Q: The target is YlxP, an uncharacterized protein from Bacillus subtilis: MIGFAECECIIYDAGSLKEKRAVLKRILTRVQNKFNVSISEIGYQDTWQRTSFGIAAVSSSRVQTEKELQRVLAFIDSFPEIERTITRTEWF

The starting nanobody, numbered sequentially along its chain, is: QVQLVESGGGLVQPGGSLRLSCAASGRTFDDRAMNWVRQPPGKGLEWVSGISKNGGPTVYADSVEGRFTIIRDNDKKMVYLQMTSLKTEDTAVYYCAKDAIITYNDNKPSTSEGQGTQVTVSS

Folding the sequences together gives this model.
């Protein structure tokens, strides 16, 4: 079972694309280190106030995969530099 | 737990205006962004607009930018969607959602408990 989540976020207080990318690199690295998922910025790369994360998880069951994605989203919500607006999921 | 009730939908002509309302009840409203999503007939959910928890930053889908305005009133626990220059393509059931998780293979936001409000744009 493969679960995909696209997570759109507002970025606070970035004064440049360099500042944005530093924040995102830290978030991506910490998610990659803590969870068994693939994560990448998939949208708004040239805009400093927004980002979109693509997150993919694989496990033996949809329930387990859904729980893993939910834990990643909750972890992302713990970063004060960003605010998640909408998350879109798809199951394969 | 928060409950969300949408209202203000109706039948309008192309070029018309409507204002949708979303009334929130429950303990926490102002700790997350709020969103409007819509479901056109026979299609999946489409995100429309979002507004930061503080009411400052707003974001819009390209298809509605310049025509729709999202507003929130944290004191009254309300979110609004002011719609102008309506097109037949805007016909949908509209839902408001806190932290919505939309499954592309599903017809409803996972965090919405309302039945939505129908907007029909027809000549």
């Amino acid at each position: 079972m493969i679960g995909f989540a696209e997570c759109e976020c507002i970025i606070y207080d970035a004064g440049s694309l360099k500042e944005k990318r530093a924040v995102l690199k830290r978030i991506l690295t910490r998610v990659q280190n803590k969870f068994n998922v693939s994560i990448s910025e998939i949208g708004y790369q040239d805009t400093w106030q927004r980002t979109s994360f693509g997150i993919a998880a694989v496990s033996s069951s949809r329930v387990q995969t859904e729980k893993e994605l939910q834990r990643v989203l909750a972890f992302i919500d713990s970063f004060p530099e960003i605010e998640r607006t909408i998350t879109r999921t798809e199951w394969f | 737990q928060v409950q969300l009730v949408e209202s203000g939908g109706g039948l309008v002509q192309p070029g018309g205006s409507l204002r949708l309302s979303c009334a929130a009840s429950g303990r926490t409203f102002d700790d997350r962004a709020m969103n409007w999503v819509r479901q056109p007939p026979g299609k999946g959910l489409e995100w429309v607009s979002g507004i930061s928890k503080n009411g400052g930053p707003t974001v819009y889908a390209d298809s509605v930018e310049g025509r729709f305005t999202i507003i929130r009133d944290n004191d009254k626990k309300m979110v609004y969607l002011q719609m102008t220059s309506l097109k037949t393509e805007d016909t949908a059931v509209y839902y408001c959602a806190k932290d919505a998780i939309i499954t592309y293979n599903d017809n409803k936001p996972s965090t919405s408990e309302g039945q939505g409000t129908q907007v029909t744009v027809s000549s």

A: All structures and effects described here come from computational prediction, not measurement.

Q: Binder I101 rests against target T89. What happens to binding with I101->W?

A: It is predicted to stay roughly unchanged, so I101 stays. The tryptophan also reaches target L73 and T87, but binder R32 loses its salt bridge to target D77, perhaps offsetting that gain.

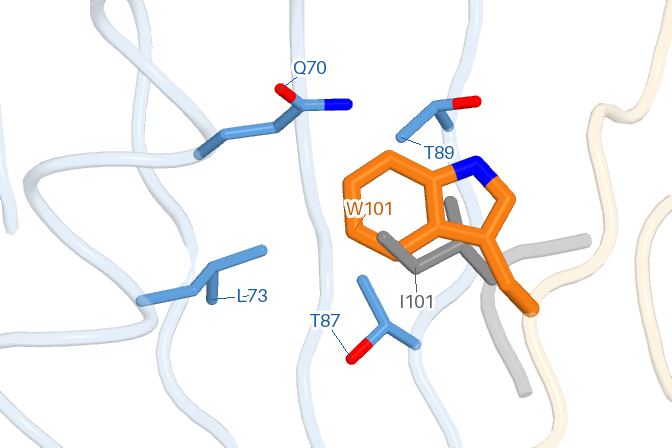
I101->W beside target L73, T87 and T89, with the old side chain gray, the new one orange and target residues blue. Only one of the repeated predictions is pictured each time, with dashes for its possible hydrogen bonds; the text counts only contacts that most of the models share.

Q: Binder A33 and K53 hydrogen-bond through their backbones to target E83, and binder N35 bonds to the backbone of target T85. Is the mutant with A33->R, N35->S and K53->N an improvement or a regression?

A: A predicted regression. It has no reliable pose, and no single change can be blamed.

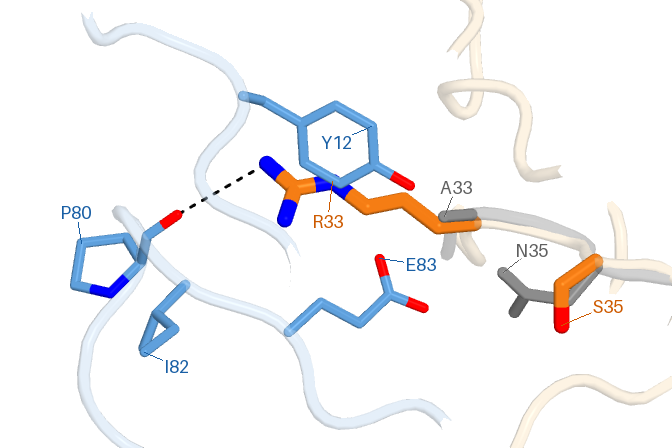
A33->R and N35->S near target Y12 and E83, with the old binder laid onto the new pose.

Q: Binder A100 touches target I86 and pairs backbones with T87, while binder I101 touches target T89. How would affinity compare with A100->H and I101->Q?

A: Predicted affinity is probably lower. The binder's placement is too uncertain to say why.

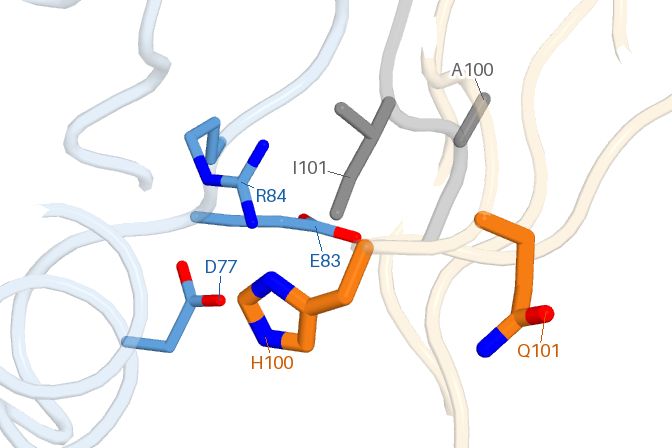
A100->H and I101->Q near target D77, E83 and R84, with the old binder superimposed on the new pose.

Q: Binder N105 hydrogen-bonds to the backbone of target W91. Is N105->Y an improvement?

A: No, it is modelled as a step backward, with no dependable pose. A bulky ring may fit poorly where a small polar group meets the backbone.

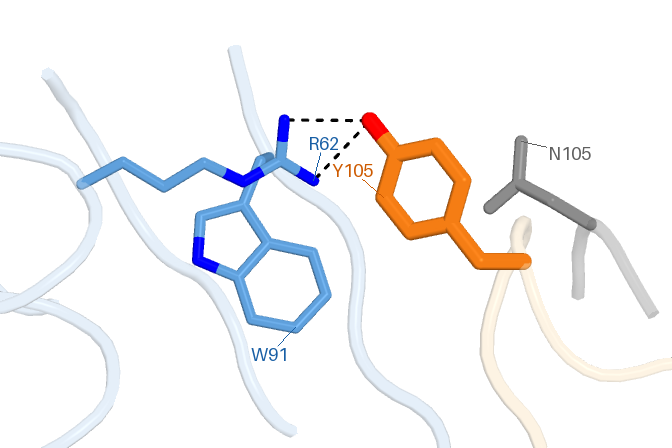
N105->Y near target R62 and W91, with the old binder overlaid on the new pose.

Q: Binder R32 pairs with target D77, binder I101 meets target T89, and binder T111 has no steady partner. Would R32->K, I101->T and T111->G compromise the hold?

A: Unlikely; the predicted hold is similar, and the start remains the working design. K32 and T101 only graze the target, but a new salt bridge from binder E65 to target R50 may compensate.

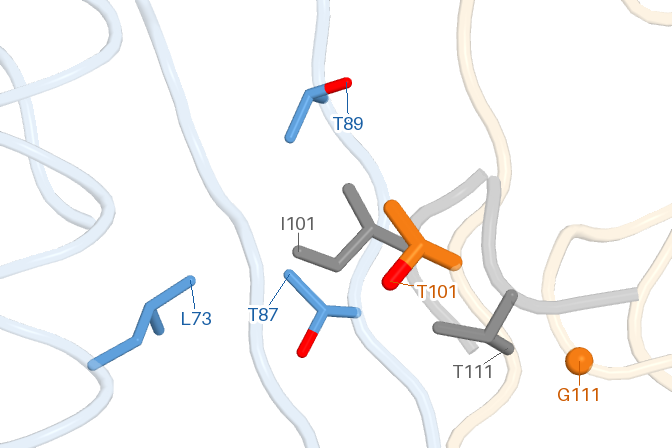
I101->T and T111->G, shown with target L73, T87 and T89.

Q: Binder N54 makes no lasting contact, while P57 lies against target I10 and binder T103 hydrogen-bonds to target T89. What happens with N54->D, P57->V and T103->E?

A: Predicted binding gets weaker. Without a trustworthy pose, the contacts offer no explanation.

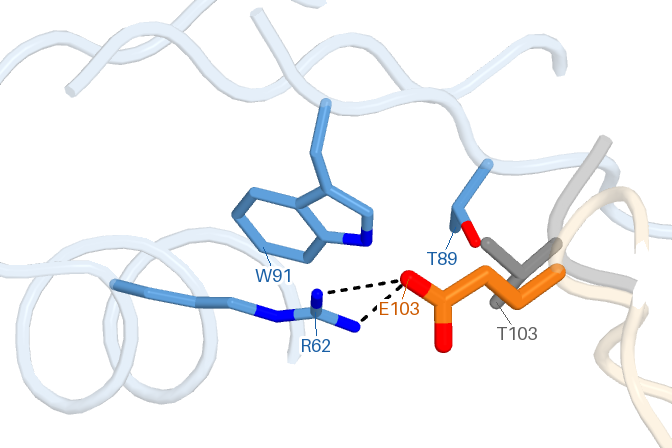
T103->E beside target R62, T89 and W91.

Q: Binder A100 sits against target I86 and T87. Is A100->W alone an improvement or a regression?

A: Neither; it is predicted to perform on par, and alanine stays. The pose is uncertain, so this does not establish that a large ring fits here.

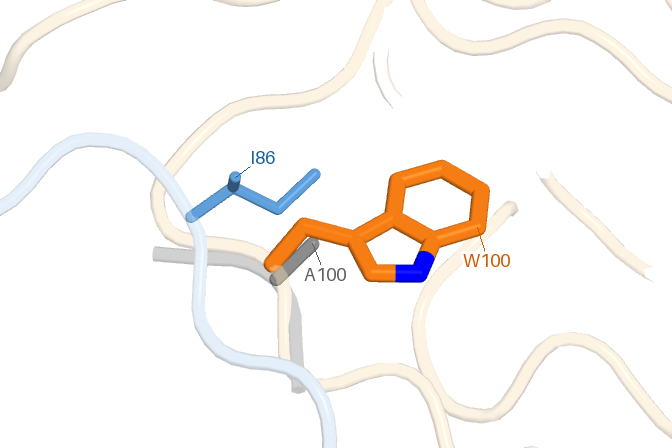
A100->W beside target I86.

Q: Binder R32 pairs with target D77, binder S52 hydrogen-bonds to target Y12 and E83, and binder Y104 contacts target R88 and T89. Imagine R32->K, S52->I and Y104->K: how would affinity compare?

A: Lower affinity is predicted, and the pose is unresolved. Losing the serine hydroxyl could contribute, but the changes are not separated.

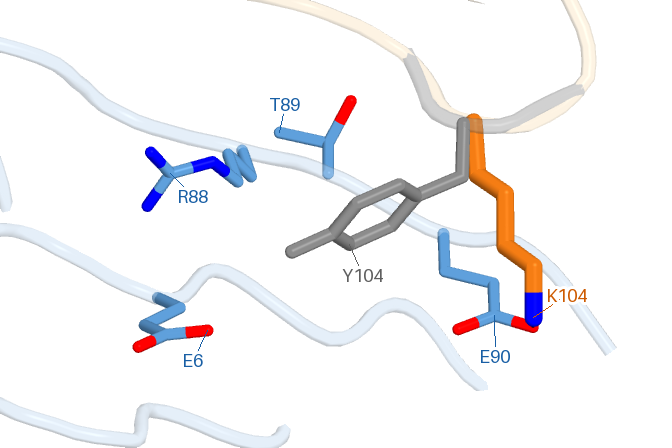
Y104->K among target E6, R88, T89 and E90.

Q: Binder A100, T103 and Y104 run along the target strand from I86 to T89. Is the mutant with A100->P, T103->D and Y104->L an improvement?

A: Yes, a large predicted improvement, and it becomes the working design. P100 keeps alanine's contacts, D103 forms a salt bridge with target R62, and L104 lies against target R88, T89 and E90. Binder D99 also pairs with target R84. Proline may stiffen the loop while charge pairing and packing secure it, though the credit belongs to the set.

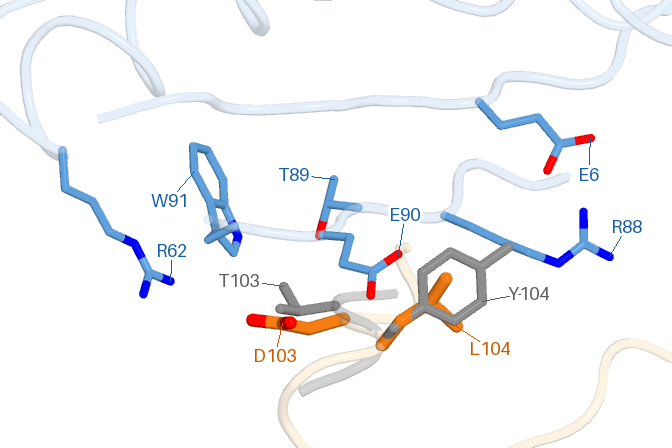
Y104->L and T103->D with target R62, R88, T89 and E90.

Q: Binder L104 covers target R88 to E90, and binder N105 meets target E90 and W91. Would L104->R and N105->S compromise the hold?

A: Unlikely; the computed hold is about the same, and neither is kept. Serine preserves the bond to target W91's backbone. Arginine pairs with target E6 but approaches the positive target R88, so attraction and repulsion may cancel.

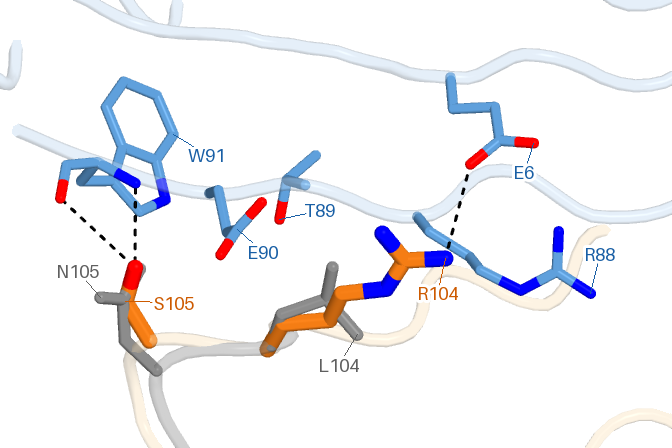
L104->R and N105->S with target E6, R88, E90 and W91.

Q: Binder P57 now touches target I10 and Y12, while binder T58 has no steady contact. What happens with P57->I and T58->S?

A: Predicted binding improves slightly, and both carry forward. Isoleucine keeps those partners and adds target Q49, while S58 still has none. Broader packing is a plausible reason, though neither change is tested alone.

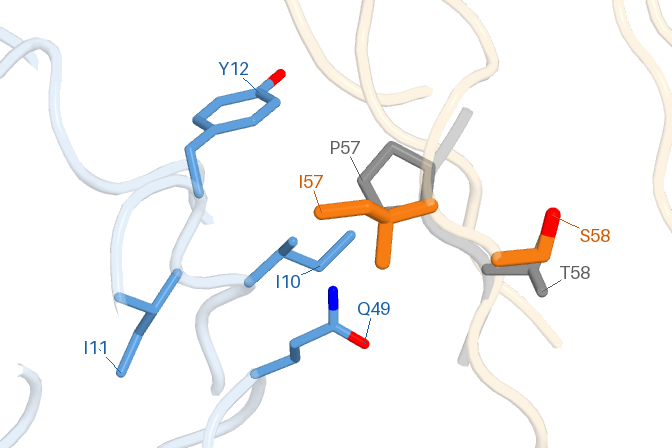
P57->I and T58->S near target I10, Y12 and Q49.

Q: Binder N35 bonds to target T85's backbone, and binder D103 pairs with target R62. Is N35->I with D103->L an improvement or a regression?

A: A large predicted regression, with no convincing pose. Hydrocarbon side chains can make neither polar interaction, which likely matters at one or both sites.

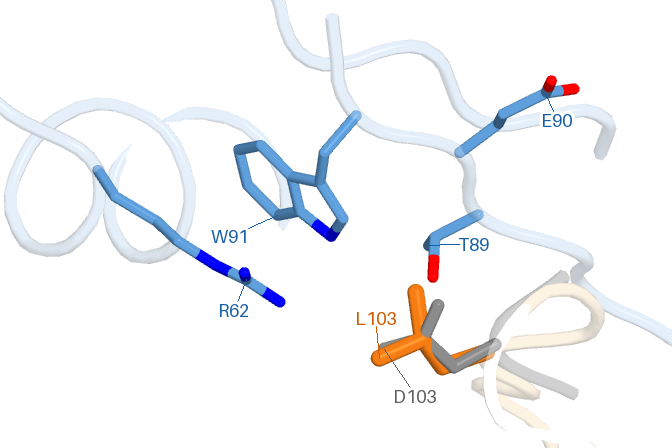
D103->L beside target R62, T89 and W91.

Q: The backbones of binder A33 and K53 bond to target E83, and binder D103 has its bridge to target R62. How would affinity compare with A33->N, K53->N and D103->Q?

A: It is predicted to be lower. The binder shifts: N33 touches target Y12 and E83, N53 loses steady contact, and Q103 trades the bridge for a backbone bond to target T87. Binder R32 and N35 also lose their bonds to target D77 and T85, suggesting that the new pose sacrifices useful anchors.

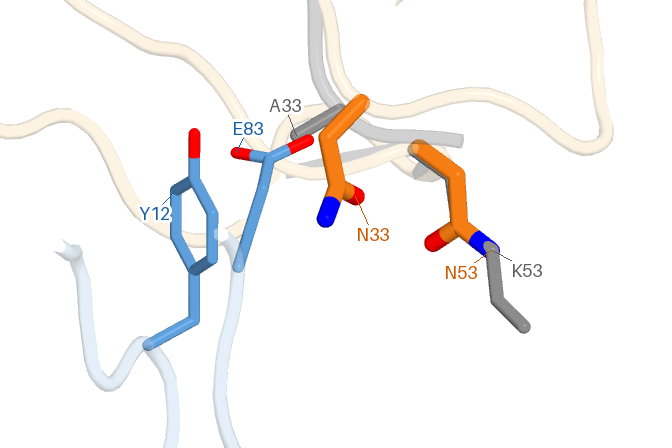
A33->N and K53->N near target Y12 and E83, with the old binder laid onto the new pose.

Q: Binder R32 pairs with target D77, and binder D106 has no regular partner. Is R32->K with D106->E an improvement?

A: No, it is on par in the predictions and is not adopted. Lysine keeps the salt bridge despite nearing the positive target R84, so either basic residue seems to serve. E106 stays unengaged.

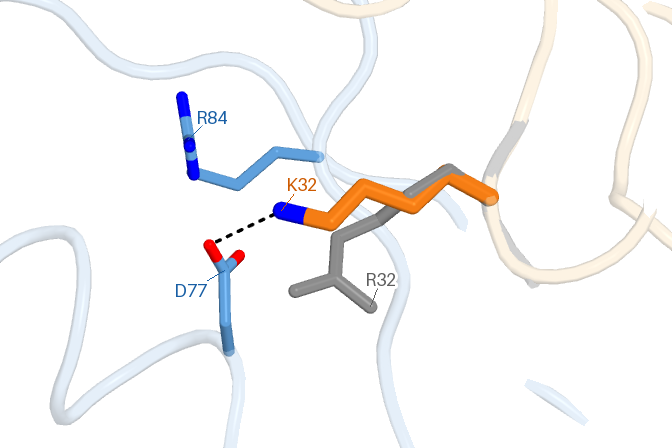
R32->K beside target D77 and R84.

Q: Binder I57 contacts target I10, Y12 and Q49, while binder I101 now just brushes target T87 and T89. Would I57->V and I101->T compromise the hold?

A: Unlikely; a similar hold is expected, and both isoleucines stay. Valine retains target I10 and Q49, and threonine rests on target T87, so smaller branched side chains appear sufficient.

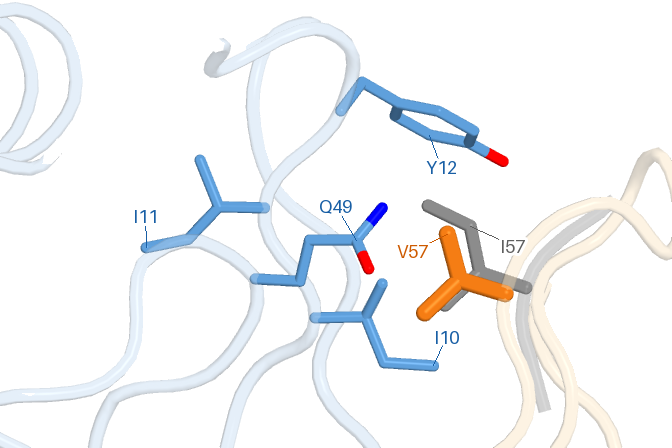
I57->V near target I10, Y12 and Q49.

Q: Binder P109 has no steady contact with the target. What happens with P109->L?

A: Predicted binding improves, and the change joins the working design. Leucine has no steady contact either, but binder P100 and I101 gain packing on target T85 and T87 respectively, and binder D103 hydrogen-bonds to target W91. Removing this proline may let the loop settle more closely.

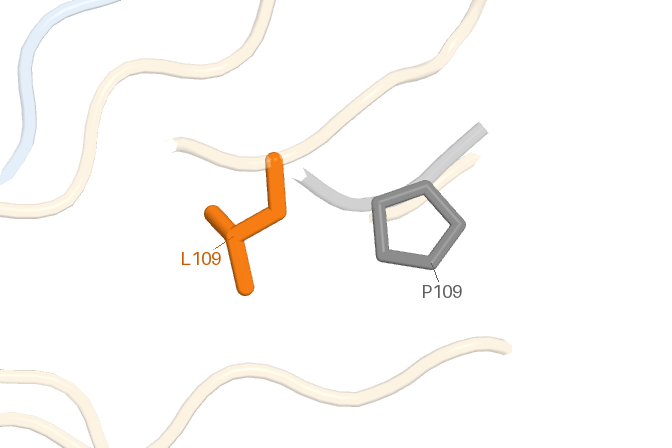
P109->L, with no target residue close enough to draw.

Q: Neither binder D30 nor D31 consistently touches the target. Is D30->S with D31->S an improvement or a regression?

A: Neither; predicted binding is comparable, and the aspartates stay. The serines also lack steady contacts, suggesting that these charges matter little.

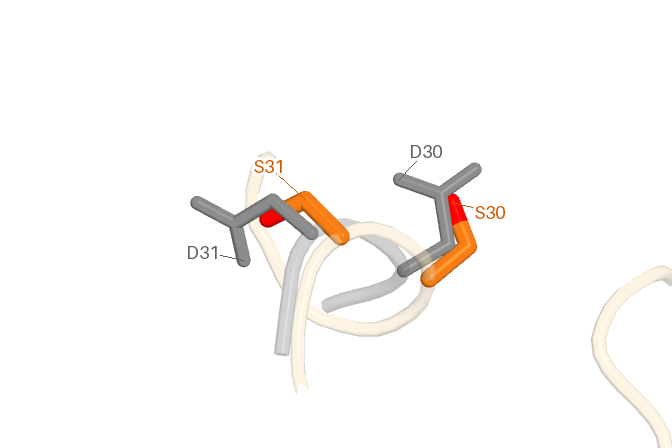
D30->S and D31->S, with no target residue near enough to show.

Q: Which design ranks best overall?

A: The one carrying P57->I, T58->S, A100->P, T103->D, Y104->L and P109->L, predicted to bind far better than the start and modelled with a confident interface: QVQLVESGGGLVQPGGSLRLSCAASGRTFDDRAMNWVRQPPGKGLEWVSGISKNGGISVYADSVEGRFTIIRDNDKKMVYLQMTSLKTEDTAVYYCAKDPIIDLNDNKLSTSEGQGTQVTVSS

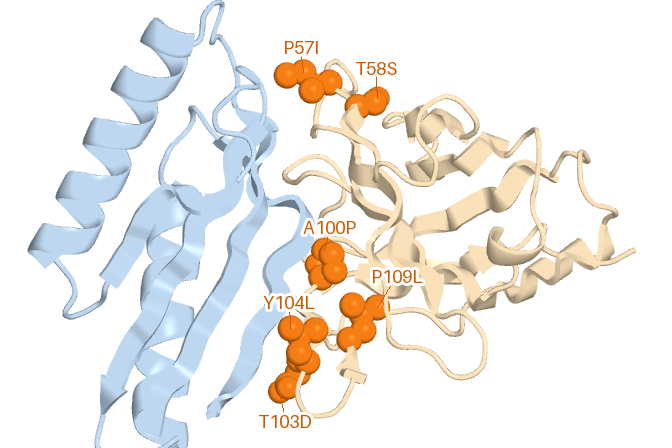
The final complex, with the target pale blue, the binder pale orange and side chains that differ from the start as orange spheres.

Q: What does this target want from a binder?

A: The predictions favor a loop, binder positions 100 to 105, that pairs backbones with the target strand at T87 and T89. Along it, they favor the combination of proline at 100 against target I86, aspartate at 103 facing target R62, and leucine at 104 over target R88 to E90. Binder I102 adds packing, a small polar residue at 105 bonds to target W91, and leucine at 109 seems to help indirectly.

Elsewhere, they favor a branched hydrophobic residue at binder 57 against target I10 and Q49, a basic residue at binder 32 near target D77, and keeping binder A33, N35 and K53 against target E83 and T85. Binder 101 is fairly tolerant. They disfavor tyrosine at 105 and combined changes that strip the polar anchors to target R62, E83 and T85.